# Side-chain choices in a minibinder for a DUF3299 protein

The target is a DUF3299 domain-containing protein from Rhodobacterales.

Target sequence: MRALPLIALALLSQPAMANPWDLITGITYKETETETSWSVEKTIPEELRAQAGEFTITGFYVPVEAQAQVTQFLLVPDPADCPFCGTNGYGPTLEVQMSRPVPDMAEATEVTVTGTLNFDESPETYRAVFLTEGALVN

Starting binder sequence: SRKARDRYYIMMYIVERGAEIGNEATARYIYGFFRRFRRANPRYAEAVLRFLRRKDPRMYERFMEFAAEE

This is the structural model for those sequences.
């Protein structure tokens, strides 16, 4: 019985040593477009690939669904950089897929999410990295 | 510029995710982002539309319908 509490505490492991957003920003893209096709080659930093699996990150909520309950959304590292405002907004984003639906939140709500970090090697999408089995953390 | 290219990458990603969700309310919400993006980035907006037309002709048609409502 005493060992179970210690195991539970270990599941609250601290975040990774490097800033996760700096790692995500390091991904580069090379597009190729022909008359009949579009493709993208992604270069994912080795240090980011080493973060595969259990992953925790704090960012700001960007809704991509017009629903009261959401199962996926984007996180951005800086709420002041609106990627869609037609001004200077830009930067890395992270797709989060939740393990179960959550109530919609106000845009730019700060959240911490833990889940499984995945990489998308497909040449048919810009998605390079995404979190699955997401869960909100206090 | 670097900023316009970064917004282009994000816009490409978001139209793809919106297409997978597939409902009209989400399409209209994402069109709002696209409209603001197009105002500042007309050349890249054309590239986004070419990509969308290939990936999801139905969402492309929704964007055209929303544009006609303006």
């Amino acid at each position: 019985m005493r060992a179970l509490p210690l195991i539970a505490l270990a599941l609250l492991s601290q975040p990774a040593m490097a800033n996760p957003w700096d790692l995500i920003t390091g991904i580069t893209y090379k597009e190729t477009e022909t008359e009949t096709s579009w493709s993208v080659e992604k270069t994912i930093p080795e240090e980011l690939r080493a973060q595969a699996g259990e992953f925790t990150i704090t960012g700001f909520y960007v809704p991509v669904e017009a629903q009261a309950q959401v199962t996926q959304f984007l996180l951005v590292p800086d709420p002041a950089d609106c990627p869609f405002c037609g001004t200077n907004g830009y930067g890395p984003t992270l797709e989060v897929q939740m393990s179960r639906p959550v109530p919609d939140m106000a845009e730019a709500t700060e959240v911490t999410v833990t889940g499984t970090l995945n990489f998308d090697e497909s040449p048919e999408t810009y998605r390079a990295v995404f979190l699955t089995e997401g869960a909100l953390v206090n | 510029s670097r900023k316009a290219r970064d917004r282009y990458y994000i816009m490409m990603y978001i139209v793809e995710r919106g297409a997978e969700i597939g409902n009209e309310a989400t399409a209209r919400y994402i069109y709002g982002f696209f409209r603001r993006f197009r105002r500042a980035n007309p050349r890249y907006a054309e590239a986004v539309l070419r990509f969308l037309r290939r990936k999801d002709p139905r969402m492309y048609e929704r964007f055209m319908e929303f544009a006609a409502e303006e």

All structures and binding effects here are computed predictions, untested by experiment.

## Helix 1 and its neighboring helices

Does the binder with R17N and R50K bind more tightly than the starting sequence, the first working design?

No, predicted binding is weaker. Binder R17 originally forms a salt bridge with target E95, and binder R50 with target E33. The variant cannot be placed reliably on the target, so its contacts are unknown. Short, neutral asparagine could not keep the first bridge, but either substitution may be responsible.

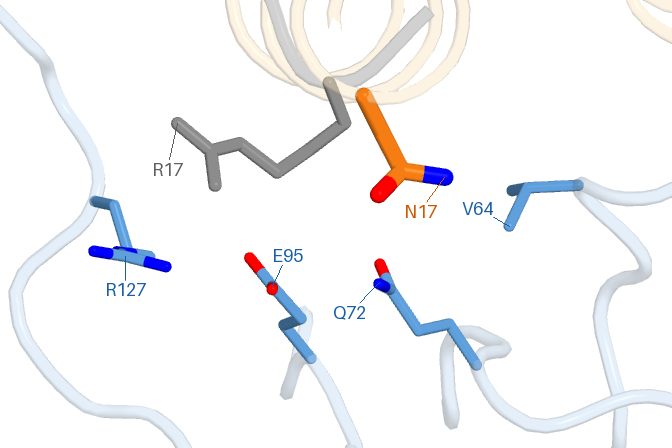
R17N, with the old side chain gray, the new one orange, and target V64, Q72, E95 and R127 blue. Dashes in these pictures mark polar contacts in a single prediction; some don't hold up in repeat predictions, and the text doesn't count them.

Does the R36L variant bind the target more tightly than the working design does?

No, about as tightly in the prediction. On binder helix 2, arginine only grazes target F84 and C85, while leucine rests against F84. The added nonpolar contact brings no clear benefit, and R36 stays.

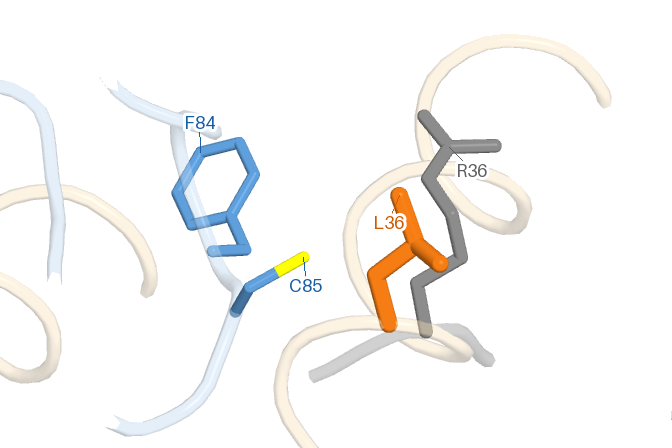
R36L beside target F84 and C85.

Do R7A and F51L make a better binder, a worse one or an equivalent one?

Roughly equivalent, as modeled. Binder R7 hydrogen-bonds to the backbone of target T87 and touches G89, whereas alanine meets target Y90. Either residue at binder position 51 lies against target W38. Losses and gains may cancel, and neither substitution is kept.

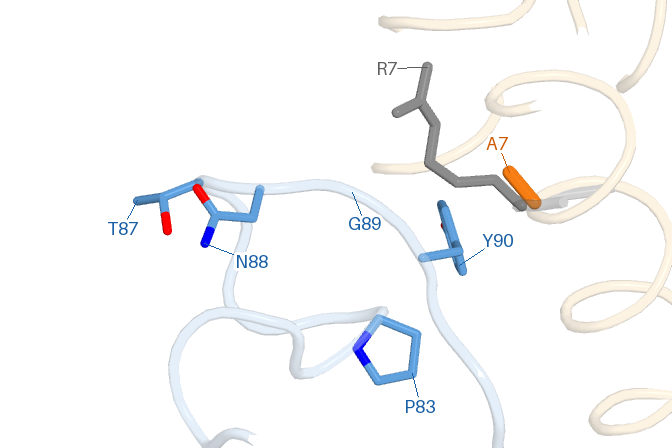
R7A with target P83, T87, N88, G89 and Y90.

If a variant with R17E and A25F were built, would it beat the working design?

Probably not; it is expected to fall short, and no dependable bound arrangement emerges. Glutamate at binder position 17 would face the like charge of target E95, and phenylalanine adds bulk where binder A25 just brushes target A66. Either could hurt, and this round does not separate them.

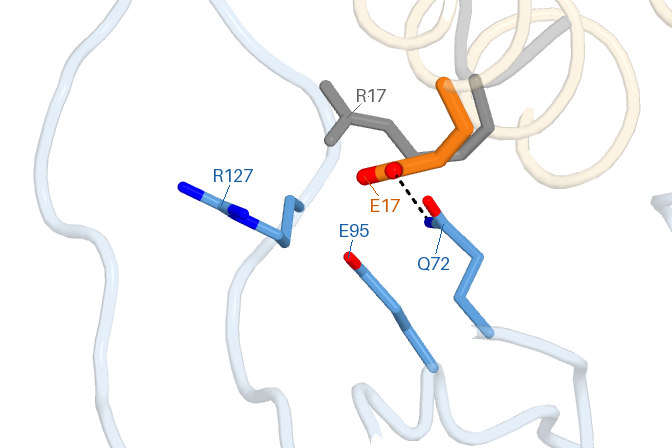
R17E with target Q72, E95 and R127.

## Helix 2 and the nonpolar center

Is binding to the target enhanced by Y29R?

Yes, predicted binding is enhanced, and Y29R enters the working design. The binder's tyrosine lies against target P63. Arginine keeps that contact, extends along target V64 and A66, hydrogen-bonds to the E65 backbone and forms a salt bridge with D104. Its long stem and charged tip seem to suit a nonpolar patch bordered by an acid.

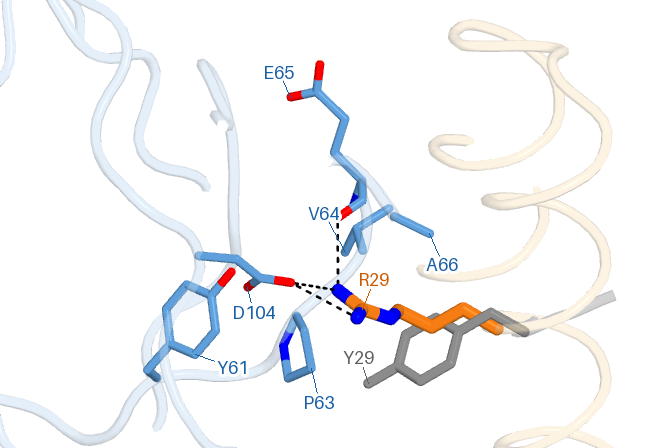
Y29R with target P63, V64, E65, A66 and D104.

With I10L, does the binder hold the target more tightly than the working design?

No, computed binding is essentially unchanged, so I10L is not adopted in this round. Isoleucine touches target Y90 and T93, while leucine touches F84 and T93, which looks like an even trade. Binder Y13 also loses its hydrogen bond to target E95.

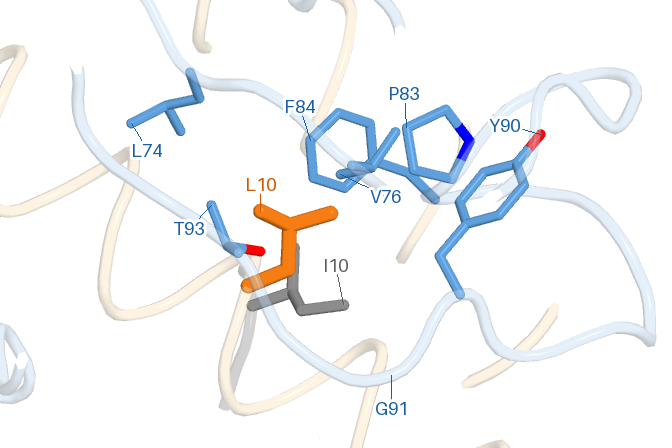
I10L among target L74, V76, F84, Y90 and T93.

Does the A25T variant bind more tightly than the working design does?

No, less tightly in the prediction. Threonine settles against target A66, which alanine hardly reaches, so the contacts do not explain the loss. One possibility is that a beta-branched residue suits binder helix 2 less well than alanine.

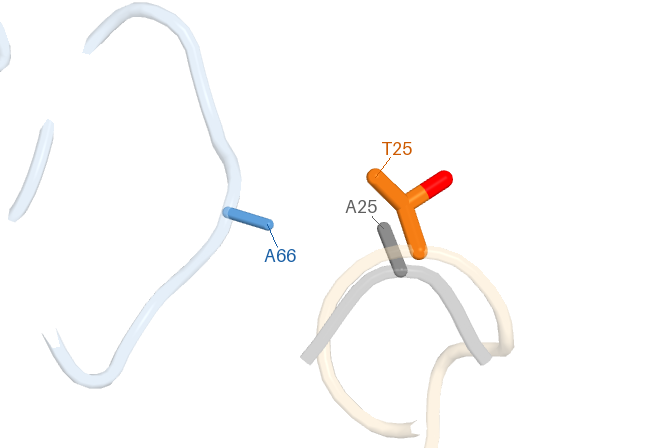
A25T next to target A66.

Is the binder with Y9Q and F33Y better, worse or equivalent?

Better, by prediction, and both substitutions are carried forward. Binder Q9 keeps the old tyrosine's contacts with target Y29 and Y126. Binder F33 lies against target V62, P63 and F84; tyrosine stays on F84 and adds a hydrogen bond to the P63 backbone. That bond may help, but the gain belongs to the pair.

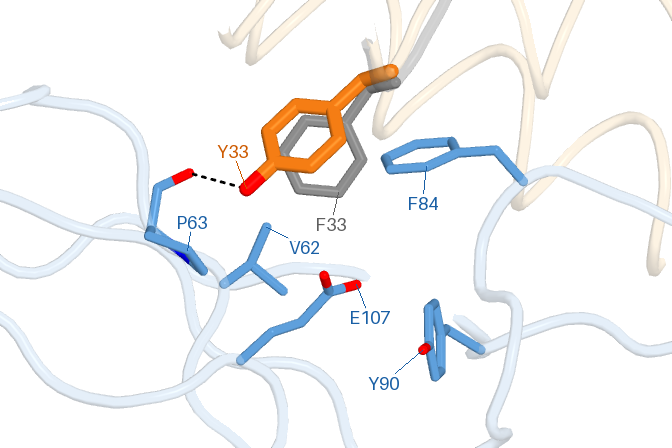
F33Y with target V62, P63, F84, Y90 and E107.

Would a binder built with R29F and A40I outdo the working design?

Probably not; its modeled binding falls short. Phenylalanine still covers target P63 through A66, but cannot make arginine's hydrogen bond to the E65 backbone or its salt bridge with D104. Binder A40 touches target C85, whereas isoleucine finds no lasting partner. The lost polar contacts are a plausible cause, though A40I may contribute.

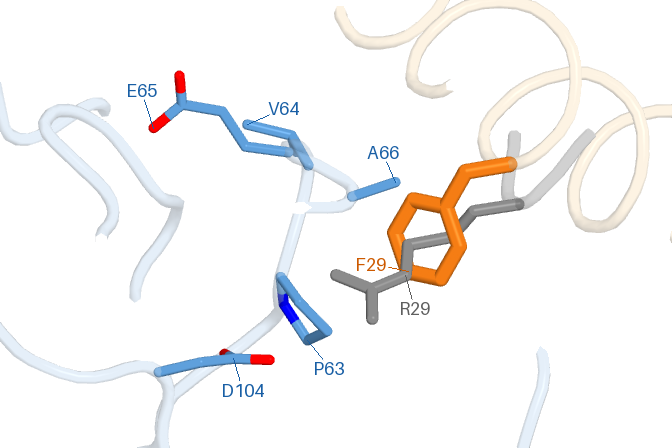
R29F with target P63 through A66 and D104.

Does I30W enhance binding to the target?

No, predicted binding is diminished. Isoleucine scarcely meets target V64, while tryptophan presses against it and hydrogen-bonds to its backbone. However, binder D6, Y13 and I21 lose contact with target G91, Y126 and E65, respectively. The large ring may gain its foothold by displacing helix 1.

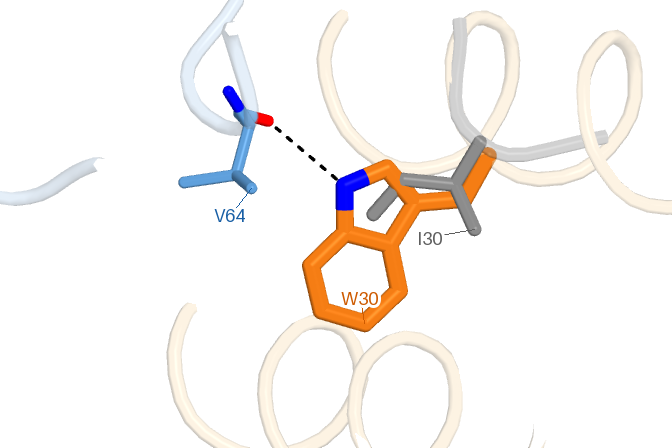
I30W beside target V64.

## The binding face of helix 1

Now that the working design carries Q9 and Y33, does I10L make it bind more tightly?

Yes, far more tightly in the prediction, and I10L is kept. Leucine retains isoleucine's contacts with target F84, Y90 and T93 and also reaches V62 and V76. Binder Q9 gains a hydrogen bond to the target T93 backbone, and binder Y13 gains one to target Y29. Since I10L makes little difference in the earlier round, its benefit appears to depend on Y9Q, F33Y or both.

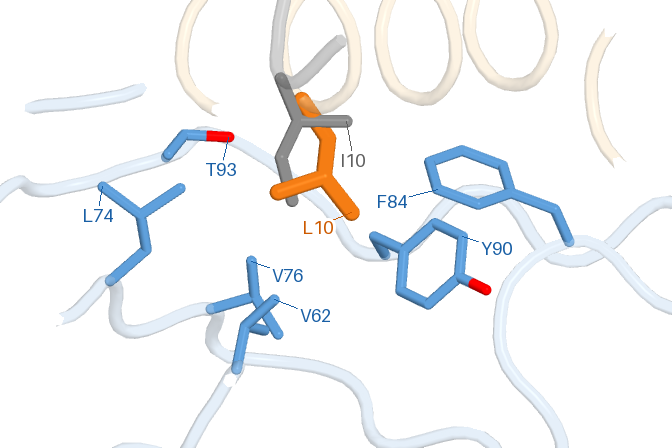
I10L among target V62, V76, F84, Y90 and T93.

Does the variant with K3L and R50H bind more tightly than the working design does?

No, it is predicted to bind less tightly. Binder position 3 shifts from target G89 to T87 and N88, on which binder R7 no longer rests. Histidine hardly reaches target E33, so binder R50's salt bridge is lost. Either disturbance could account for the decline.

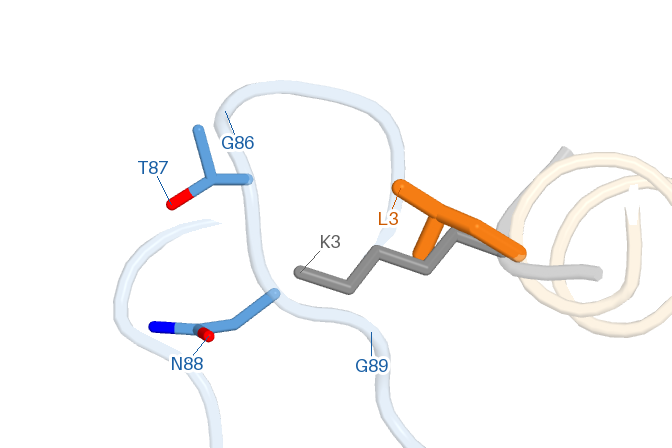
K3L beside target G86, T87, N88 and G89.

Does E16W give a better, worse or equivalent binder?

A far worse one, as computed. Binder E16 lies against target T125 and Y126 and hydrogen-bonds to the backbone of Y126 and R127. Tryptophan touches T125 and R127 but makes neither bond. Contacts gained elsewhere do not compensate, suggesting that this target loop prefers a hydrogen-bond acceptor to a large ring.

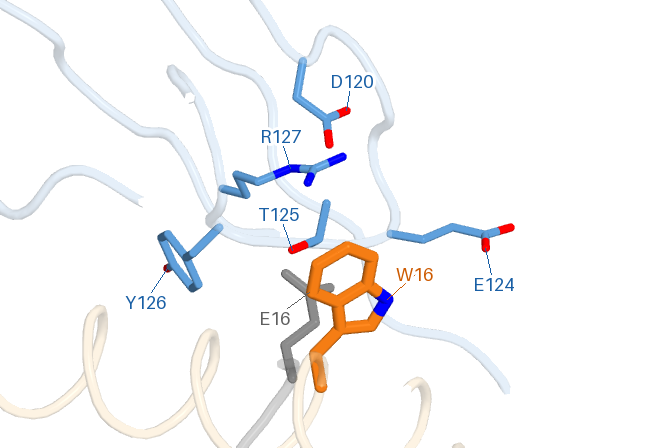
E16W with target E124, T125, Y126 and R127.

Assuming the L10M variant were built, would it beat the working design?

Probably not; it is predicted to fall far short. Methionine meets the same target residues as leucine: V62, V76, F84, Y90 and T93. The contacts therefore leave the drop unexplained, although a flexible chain may fit less snugly or cost more to hold still.

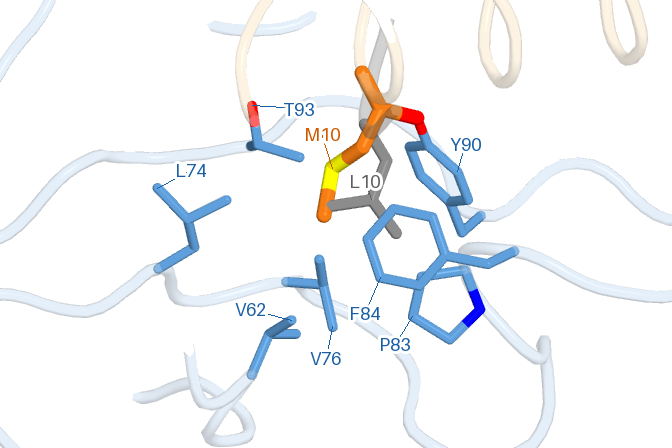
L10M surrounded by target V62, V76, F84, Y90 and T93.

Is binding enhanced by L10V?

No, modeled binding is greatly diminished. Valine keeps target F84, Y90 and T93 but loses V62 and V76. The hydrogen bonds from binder Q9 to target T93 and from binder Y13 to target Y29 also disappear. Valine is probably too short to fill the pocket.

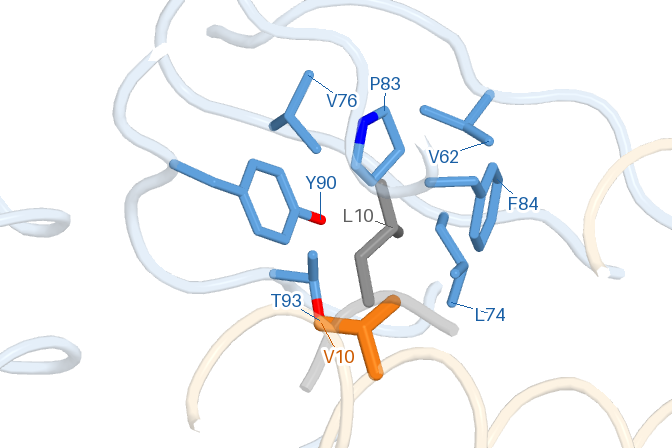
L10V with target V62, V76, F84, Y90 and T93.

## The helix 3 edge

With F51W and R54T, does the binder bind more tightly than the working design?

No, predicted binding is essentially unchanged, and neither substitution is kept. Binder position 51 still rests on target W38, and position 54 on target S37. Binder K55 gains contact with target W38 and a salt bridge with E124, while binder Y8 leaves target Y126, with no clear net effect.

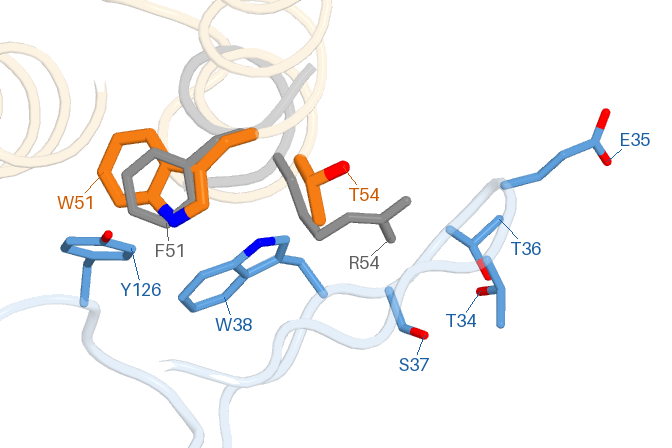
F51W and R54T with target T34 through W38 and Y126.

## The interface as a whole

The best design overall carries Y9Q, I10L, Y29R and F33Y and is predicted to bind far better than the starting one.

Final binder sequence: SRKARDRYQLMMYIVERGAEIGNEATARRIYGYFRRFRRANPRYAEAVLRFLRRKDPRMYERFMEFAAEE

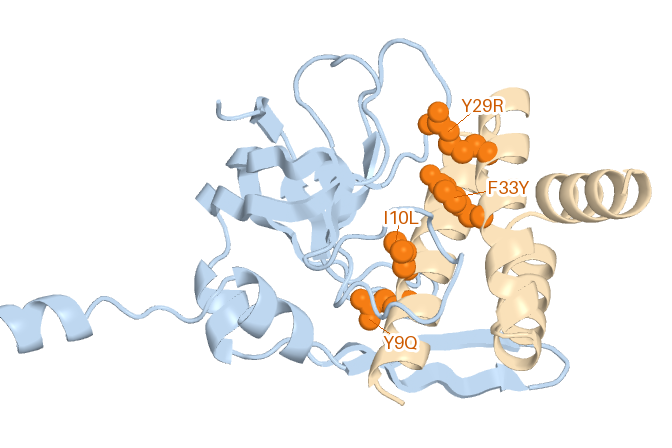
The final complex, with the target pale blue, the binder pale orange and side chains that differ from the start as orange spheres.

What does this target want from a binder?

The predictions favor leucine at binder position 10, in the pocket formed by target V62, V76, F84, Y90 and T93. With binder Q9 and Y33 present, it far outperforms isoleucine, methionine and valine. Without that pair it only matches isoleucine, so a neutral substitution can be worth revisiting after other positions change.

Around this pocket, they favor polar groups with specific partners: binder R29 for target D104 and the E65 backbone, and binder E16 for the backbone of target Y126 and R127. Binder Q9 and Y33 bond to the backbone of target T93 and P63, and binder R17 and R50 pair with target E95 and E33, though support for these four comes only from paired substitutions.

Binder position 36 tolerates leucine, and positions 7, 51 and 54 tolerate the pairs tried, with 51 always offering a sizable nonpolar side chain to target W38. The predictions disfavor tryptophan at binder positions 16 and 30, threonine at 25, and the variants that give up arginine at 17, 29 or 50.